Reading a Binder's Interface on a Desulfovibrio Exonuclease Domain

The surface this binder covers is a mostly greasy patch with polar edges. An exposed strand runs along one side, helices offer several leucines, and a loop with a proline lies between the helical stretches. The target is an exonuclease domain-containing protein from Desulfovibrio, and the binder is a 71-residue minibinder. Every structure and every binding outcome here is computed, not measured in an experiment, so whether any of these designs really binds is unknown.

Target sequence: MSVFCAIDYETCGPERYAACSIGLVRIENGRLGKSFVHLIRPPSRRVLFTDVHGLTWRDLCNQPTYPELWPVIADFVQGCDGFVAHNASFDRSVWRSCCETFGLPDPNLPFYCTLKGSRATLNLSSYRLNIVCSSLGIPLNHHEALSDALGCAAIFLELGRRGLDVERMRLNPPARKKCRCS

Starting binder sequence: MLSELEQVKRAFRRAIREKARYFSPEELANYRRIIEVSKFAEVLEYWLKEFLYEAERLKAGLKGISSFYSD

Predicted complex (target, then binder):
């Protein structure tokens, strides 16, 4: 019996560790579970990509940093066998970059990609999150981290209901970053 | 006898009527859209729980913002 966690980040800088929001939704026993959503104070007050996520420094400057949130994030994902994300290579890079940059203990869970699964299961002109959700009757409030994580979780469950083997969504391990033997 | 999905839709519409004063007309219209487009009871039930949570947050924070009552 596998436990997954849908994860969605928004970032506000070119660095993968420049996370400014996180949404998490547990997926247990083929059902949606608990959720967690929080804004994150990024390392720099220069906030990019506001046209995408709608967030400014004013929204973020009084929020906890990623390391300050980490105990809650780590507790939330405890017991999970893997993460689920739409275009999961992005969220994996953010997760790993945050853990590396802030010195946090990465459990190194596998990532499962609903974009990859959607391409394998559906016949659409685009596999962007909003298009996949619309095609499946999954409501989405664009640019809200909880909404995006929930949409991804619902896609994951629906692709499974349609007979997709969950392992078809698993990303290959990332190219091994050099261990510096510190 | 309503399907599980239709039962959740009915419950969510009722919740919107009961909590409408905490939301803008645009927010309410968006929640109604969410109800109409949903094809999965479990997903819609999750949205209903989040709607109710948001309503309680807005109720707690509305002392300085009177969108429904004339203060």
């Amino acid at each position: 019996m596998s436990v997954f966690c849908a994860i969605d980040y928004e970032t506000c800088g070119p660095e993968r560790y420049a996370a400014c929001s996180i949404g998490l939704v547990r997926i247990e026993n083929g059902r949606l579970g608990k959720s967690f959503v929080h804004l994150i104070r990024p390392p720099s007050r220069r906030v990019l990509f506001t046209d995408v996520h709608g967030l400014t420094w004013r929204d973020l400057c009084n929020q906890p940093t990623y390391p300050e949130l980490w105990p809650v994030i780590a507790d939330f994902v405890q017991g999970c066998d893997g993460f689920v994300a739409h275009n999961a290579s992005f969220d994996r890079s953010v997760w790993r970059s945050c853990c590396e940059t802030f010195g946090l203990p990465d459990p190194n869970l596998p990532f499962y990609c609903t974009l990859k699964g959607s391409r394998a299961t559906l016949n659409l002109s685009s596999y962007r999150l909003n298009i996949v959700c619309s095609s499946l009757g999954i409501p989405l409030n664009h640019h809200e981290a909880l909404s995006d994580a929930l949409g991804c979780a619902a896609i994951f469950l629906e692709l499974g209901r349609r007979g997709l083997d969950v392992e078809r969504m698993r990303l290959n391990p990332p190219a091994r970053k050099k261990c510096r033997c510190s | 006898m309503l399907s599980e999905l239709e039962q959740v839709k009915r419950a969510f519409r009722r919740a919107i009527r009961e909590k409408a004063r905490y939301f803008s007309p645009e927010e309410l219209a968006n929640y109604r859209r969410i109800i109409e487009v949903s094809k999965f009871a479990e997903v819609l039930e999750y949205w209903l729980k989040e709607f109710l949570y948001e309503a309680e947050r807005l109720k707690a924070g509305l002392k300085g913002i009177s969108s429904f009552y004339s203060d």

In the starting design, binder helix 2 reaches the target loop: Asn30 and Arg33 hydrogen-bond there, while Ile34 and Val37 rest against the target's Pro139. Phe40, in the next binder loop, covers target residues Gly137, Ile138 and Glu158. Helix 3 lies over the target's Leu32, Leu146 and Leu150, and the binder's strand pairs with the target strand around Ser35 and Val37. Each candidate below edits the best design so far.

Begin in the middle of binder helix 3. Tyr46 touches the target's Leu32, Ser35 and Leu150, and its side chain hydrogen-bonds to the backbone of Gly33. The edit is Tyr46Ile. Would you keep this variant or drop it?

Keep it; predicted binding improves by a large margin, and this becomes the best design so far. Ile46 still touches Leu32 and Leu150 but gives up Ser35 and the hydrogen bond. A likely reason is that a purely greasy side chain suits the two leucines better.

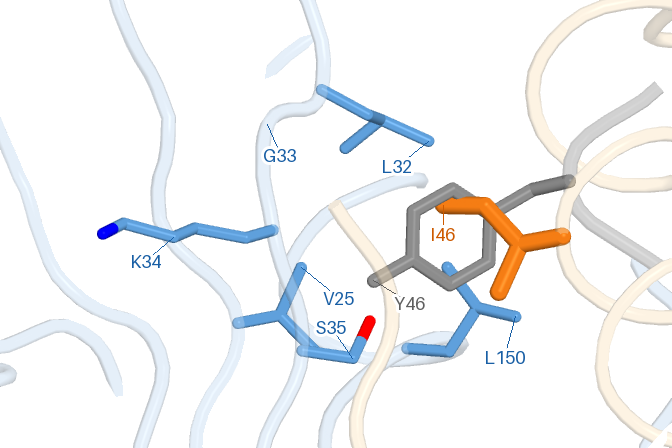
Tyr46Ile in close-up, with the old side chain gray, the new one orange, and target residues including Leu32, Gly33, Ser35 and Leu150 blue. In every panel, a dashed line is a polar contact in that particular model; the description keeps to bonds found in a majority of the models.

The next candidate carries Phe40Glu/Ser70Arg. Phe40 covers the target's Gly137, Ile138 and Glu158. Ser70, on the binder's strand, pairs with Ser35 backbone to backbone, and its side chain hydrogen-bonds to Ser35 as well. Does this variant show enhanced affinity over the best design so far?

No, it is predicted to be greatly diminished, and the best design stays as it was. The model cannot settle on how this variant would dock, so there are no new contacts to read. One plausible cause is the negative charge at position 40, facing Ile138 and the like-charged Glu158, but the two edits cannot be separated.

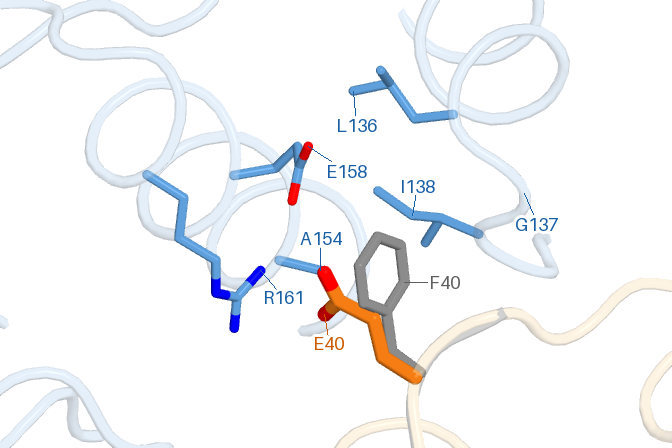
Phe40Glu, with the variant laid onto the earlier design's pose, near target residues Gly137, Ile138 and Glu158.

Now a single edit on the binder's strand, Phe68Met. Phe68 lies against the target's Ser35 and Leu146, and its backbone pairs with Val37. What's the binding verdict?

Unfavorable: weaker binding is predicted, and the edit is not carried forward. The pose shifts and Met68 holds no steady contact with the target. Losing those contacts fits the drop, but they don't show why methionine disturbs the pose.

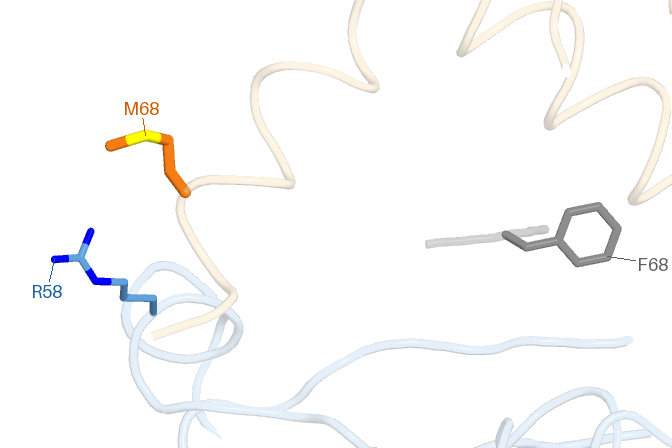
Phe68Met, with the old binder laid onto the new pose, near target residue Arg58.

Glu50Ile/Ser70Ile comes next. Glu50, on helix 3, sits against the target's Leu146. Ser70 has the backbone pairing and side-chain hydrogen bonds to Ser35 described above. Can you tell how binding shifts, if at all?

It shifts upward, the model predicts, and both edits join the best design so far. Ile50 stays against Leu146, where a greasy residue probably suits leucine better than a charged one. Ile70 keeps only the backbone pairing with Ser35. Nearby, Phe68 now meets Val37, and Tyr69 contacts and hydrogen-bonds to Lys34. The gain belongs to the pair, since neither edit is tested alone.

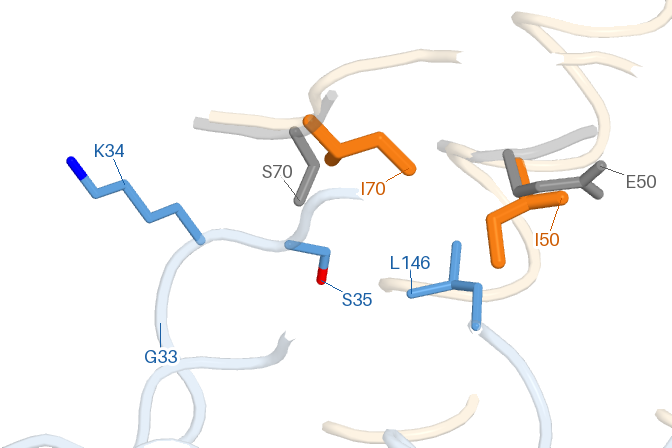
Ser70Ile and Glu50Ile, with target residues Gly33, Lys34, Ser35 and Leu146.

Back on helix 3, consider Glu42Ser/Ile46Ser. Glu42 touches the target's Arg31 and Leu32, and its side chain hydrogen-bonds to the backbone of Leu32. Ile46 rests on Leu32 and Leu150. Would this variant hurt the binder's grip on the target?

Yes, it is predicted to weaken binding greatly, so neither edit is kept. Ser42 has only a faint contact with Leu32, and Ser46 keeps Leu150 but loses Leu32. Binder residues Val43 and Ile65 also lose their contacts with Leu150 and Leu39. Serine at 46 is small and polar, a likely poor match for leucines, though the pair leaves the blame open.

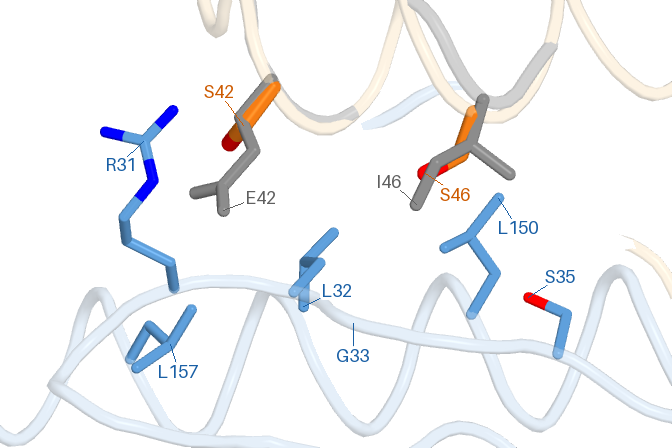
Ile46Ser and Glu42Ser, near target residues including Arg31, Leu32 and Leu150.

Glu42 changes again in Glu42Asn/Ile65Met. Its contacts with the target's Arg31 and Leu32 are as before, while Ile65, in a binder loop, touches Leu39, Leu55 and Asp59. In which direction does this push binding?

Nowhere; predicted binding stays about level, and the best design is unchanged. Asn42 reproduces all of Glu42's contacts, which fits the flat result. Met65 keeps the two leucines but not Asp59. Elsewhere, the binder's Glu45 gains a salt bridge with Arg31, while Val43 loses Leu150 and Tyr69 loses its hydrogen bond to Lys34.

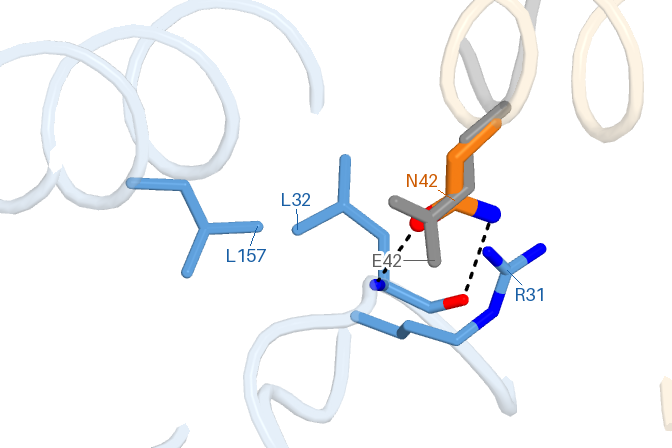
Glu42Asn, with target residues Arg31, Leu32 and Leu157.

The candidate Lys39Gln/Phe68Tyr touches two places where the binder uses its backbone. Lys39 pairs with the target's Gly137 backbone to backbone and rests against it. Phe68 pairs likewise with Val37, and its ring lies on Val37 and Leu146. Keep this variant or drop it?

Either way; the prediction shows no real shift, and the best design stands. Gln39 and Tyr68 make the same contacts as the residues they replace. Tyrosine keeps the aromatic ring, and that similarity may be why little changes.

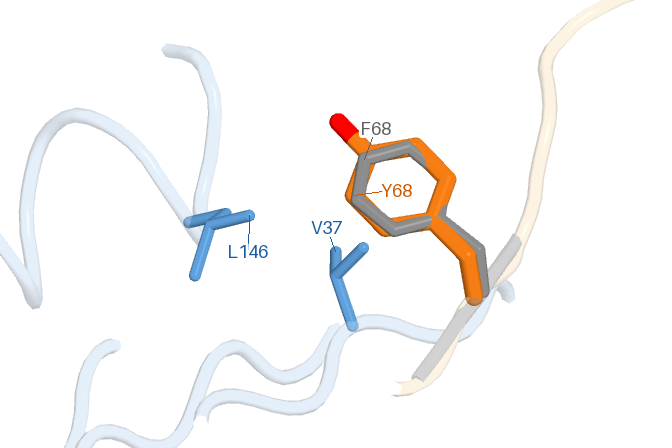
Phe68Tyr, with target residues Val37 and Leu146.

Phe40Glu returns with a new partner in Phe40Glu/Ile70Leu. In the current best design, Phe40 touches the target's Ile138 and Glu158, and Ile70 pairs with Ser35 through its backbone. Is affinity enhanced over the best design so far?

No, the prediction is a large loss, and neither edit is carried forward. Again the model finds no docking it can trust. Glutamate at 40 is common to both failed pairs, so its charge is a reasonable suspect, but not an isolated one.

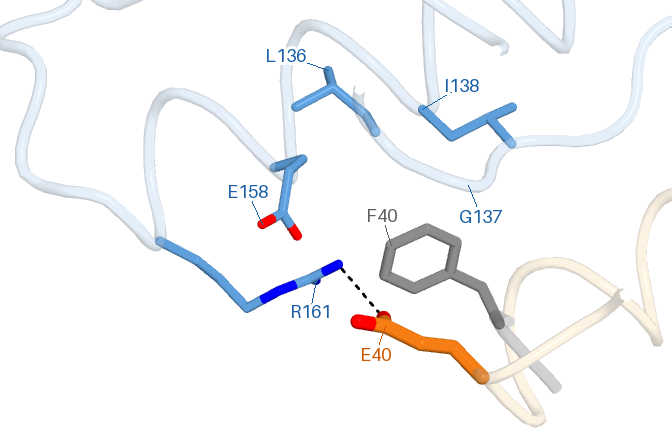
Phe40Glu, near target residues including Gly137, Ile138 and Glu158.

Next, Glu42Val on its own. Glu42 still touches the target's Arg31 and Leu32 and hydrogen-bonds to the backbone of Leu32. What's the verdict on this one?

Unfavorable: binding is predicted to weaken, and glutamate stays. Val42 retains only a slight contact with Leu32. Valine has no polar group in its side chain to replace the lost hydrogen bond, which may be part of the reason.

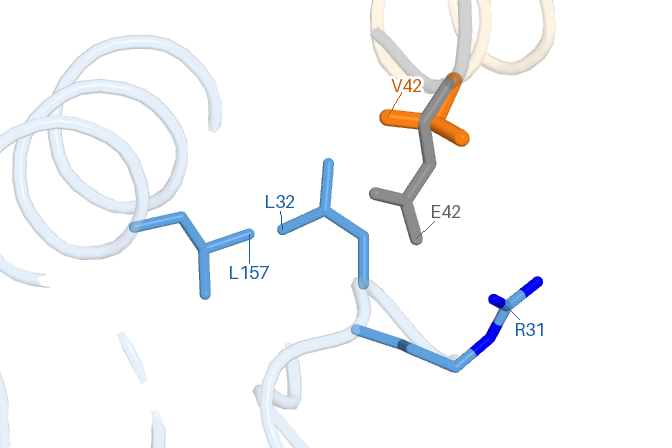
Glu42Val, with target residues Arg31, Leu32 and Leu157.

Then comes Ile46Asn/Ser67Leu. Ile46 sits on the target's Leu32 and Leu150. Ser67, on the binder's strand, rests against His38, and its side chain hydrogen-bonds to the backbone of Leu39. How does binding shift, if it does?

It shifts downward in the model, and the best design is unchanged. Asn46 still reaches both leucines, while Leu67 only grazes Val37 and His38. Leucine's side chain cannot hydrogen-bond, so the lost link to Leu39 may contribute. Val43 and Ile65 also lose contacts, and the two edits cannot be told apart.

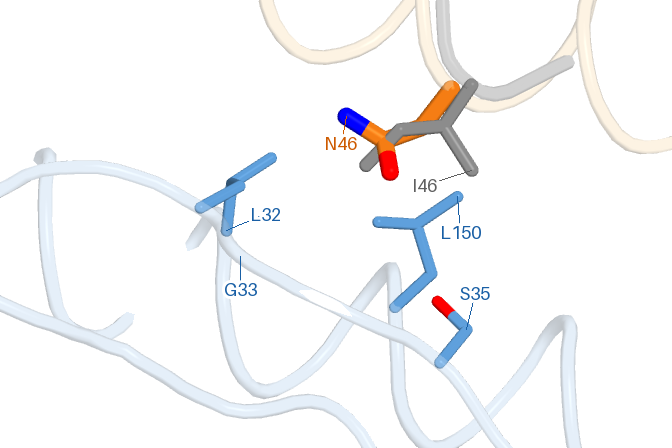
Ile46Asn, with target residues Leu32, Gly33, Ser35 and Leu150.

Now take Asn30Gly/Ile46Glu. Asn30, on helix 2, hydrogen-bonds to the target's Asn141, and Ile46 covers Leu32 and Leu150. Would this hurt the binder's grip?

Yes, the predicted loss is large, and both edits are dropped. Gly30 makes no steady contact, and neighboring Arg33 loses its hydrogen bonds to Leu140 and Asn141. Glu46 still touches both leucines, but a charge there is probably unwelcome. How much each edit costs remains unknown.

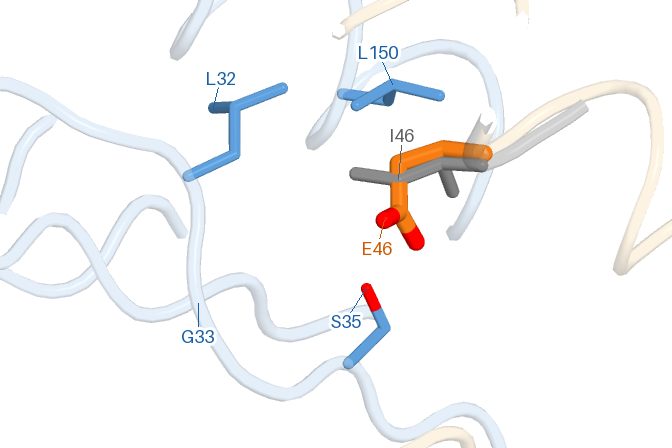
Ile46Glu, with target residues Leu32, Gly33, Ser35 and Leu150.

Phe40 changes alone in Phe40Lys. It lies against the target's Ile138 and Glu158. In which direction does this push binding?

Downward, and by a large predicted margin, so phenylalanine remains. The model offers no dependable pose. With no second edit to share the blame, the loss belongs to this position. The likely problem is trading a large aromatic side chain for a charged one, and even the opposite charge of Glu158 does not rescue it.

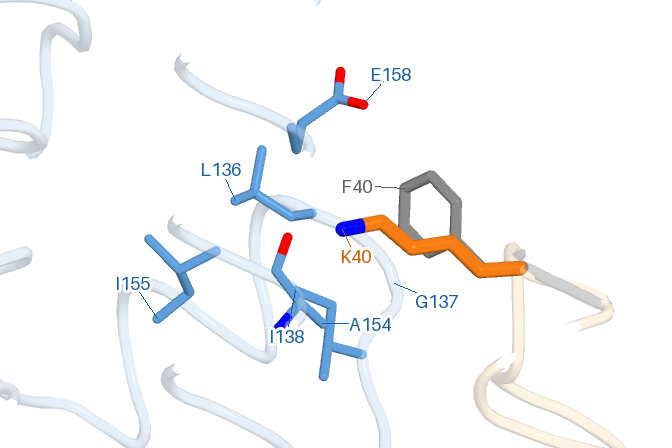
Phe40Lys, with the variant laid onto the earlier design's pose, near target residues including Gly137, Ile138 and Glu158.

Glu42Ser/Phe68Leu revisits two positions. Glu42 has its contacts with the target's Arg31 and Leu32, and Phe68 pairs with Val37 while its ring touches Val37 and Leu146. Would you keep this variant or drop it?

Keep it; binding is predicted to improve, and this is now the best design so far. Ser42 has only a faint contact with Leu32, and Leu68 keeps the backbone pairing but not the side-chain contacts. Meanwhile, Ser66 pairs with and rests on Leu39, and Ile70 touches Ser35, though Ile65 loses Leu39. The new strand contacts may help, but the contacts don't fully explain the gain or divide it between the edits.

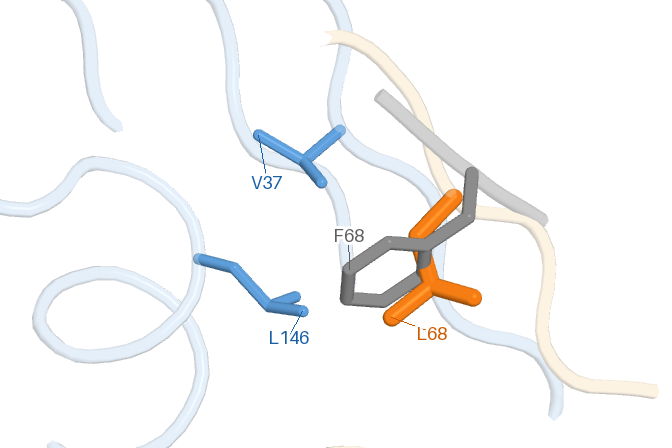
Phe68Leu, with target residues Val37 and Leu146.

The following candidate is Ile46Gln/Tyr69Phe. Ile46 touches the target's Leu32 and Leu150. Tyr69, on the strand, hydrogen-bonds to Lys34 and rests on Lys34 and Phe76. Does it show enhanced affinity?

No, it is predicted to be diminished, and the best design stays put. Gln46 keeps Leu150 but loses Leu32. Phe69 gains Phe36 but lacks the hydroxyl group, and the hydrogen bond to Lys34 is gone. Polar glutamine beside leucines is one likely cost, not separable from the other edit.

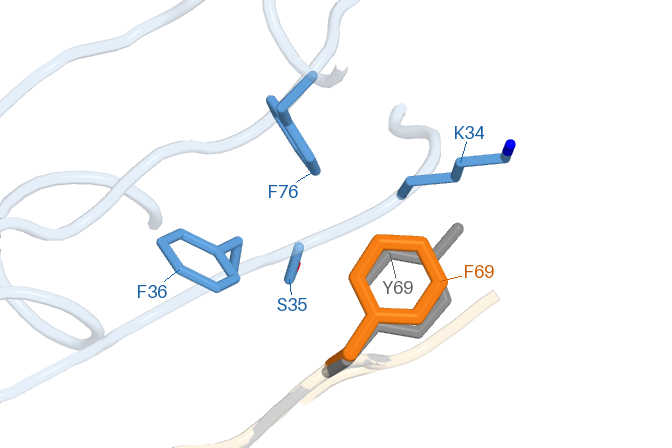
Tyr69Phe, with target residues Lys34, Ser35, Phe36 and Phe76.

Last, Asn30Lys/Ser38Ile. Asn30 hydrogen-bonds to the target's Asn141, and Ser38, in the loop after helix 2, sits against Pro139. What's the binding verdict?

Unfavorable: much weaker binding is predicted, and neither edit is kept. No reliable pose emerges, so the contacts cannot say which edit does the damage, or why.

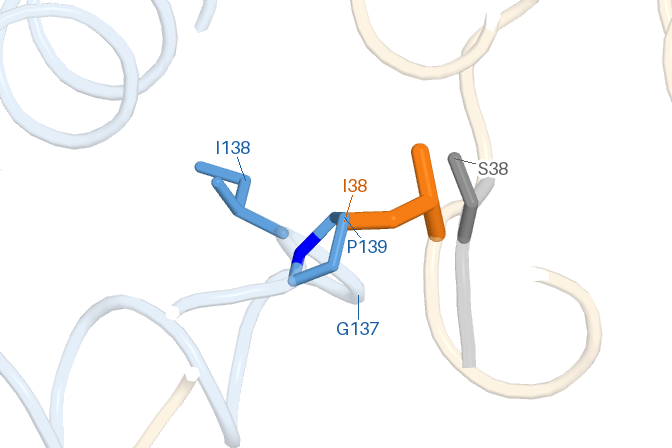
Ser38Ile, with the variant laid onto the earlier design's pose, near target residues Gly137, Ile138 and Pro139.

The overall best is therefore the design carrying Glu42Ser, Tyr46Ile, Glu50Ile, Phe68Leu and Ser70Ile, predicted to bind far better than the start.

Final binder sequence: MLSELEQVKRAFRRAIREKARYFSPEELANYRRIIEVSKFASVLEIWLKIFLYEAERLKAGLKGISSLYID

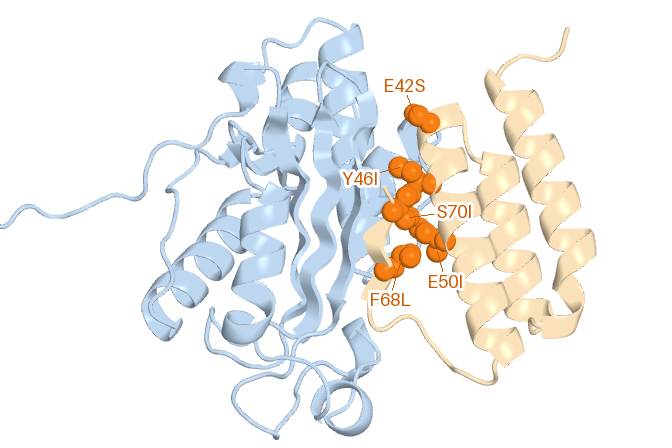
The whole final complex, with the target pale blue, the binder pale orange, and side chains that differ from the start shown as orange spheres.

What does this target want from a binder? The predictions favor a greasy, uncharged center on helix 3. Isoleucine at 46 suits Leu32 and Leu150; serine, asparagine, glutamate and glutamine all accompany losses there, though always alongside another edit. Isoleucine at 50, facing Leu146, belongs to a pair that gains. At 40, keep the large aromatic: lysine alone is very costly, and glutamate appears in two failed pairs.

Toward the edge, position 42 seems to prefer a polar residue. Valine alone weakens binding, asparagine sits in a neutral pair, and serine appears in both a losing and a winning pair. On the strand, backbone pairing with Ser35, Val37 and Leu39 runs through the final design. Position 68 accepts leucine or tyrosine in pairs, but methionine alone does poorly. Isoleucine at 70 comes with a gain, while Ser67 and Tyr69 look worth keeping for their polar contacts, with less certainty. On helix 2, asparagine at 30 is the cautious choice, since both pairs that replace it lose badly. Above all, avoid putting charge where the target offers leucine or isoleucine, and don't judge an edit by its contact list alone.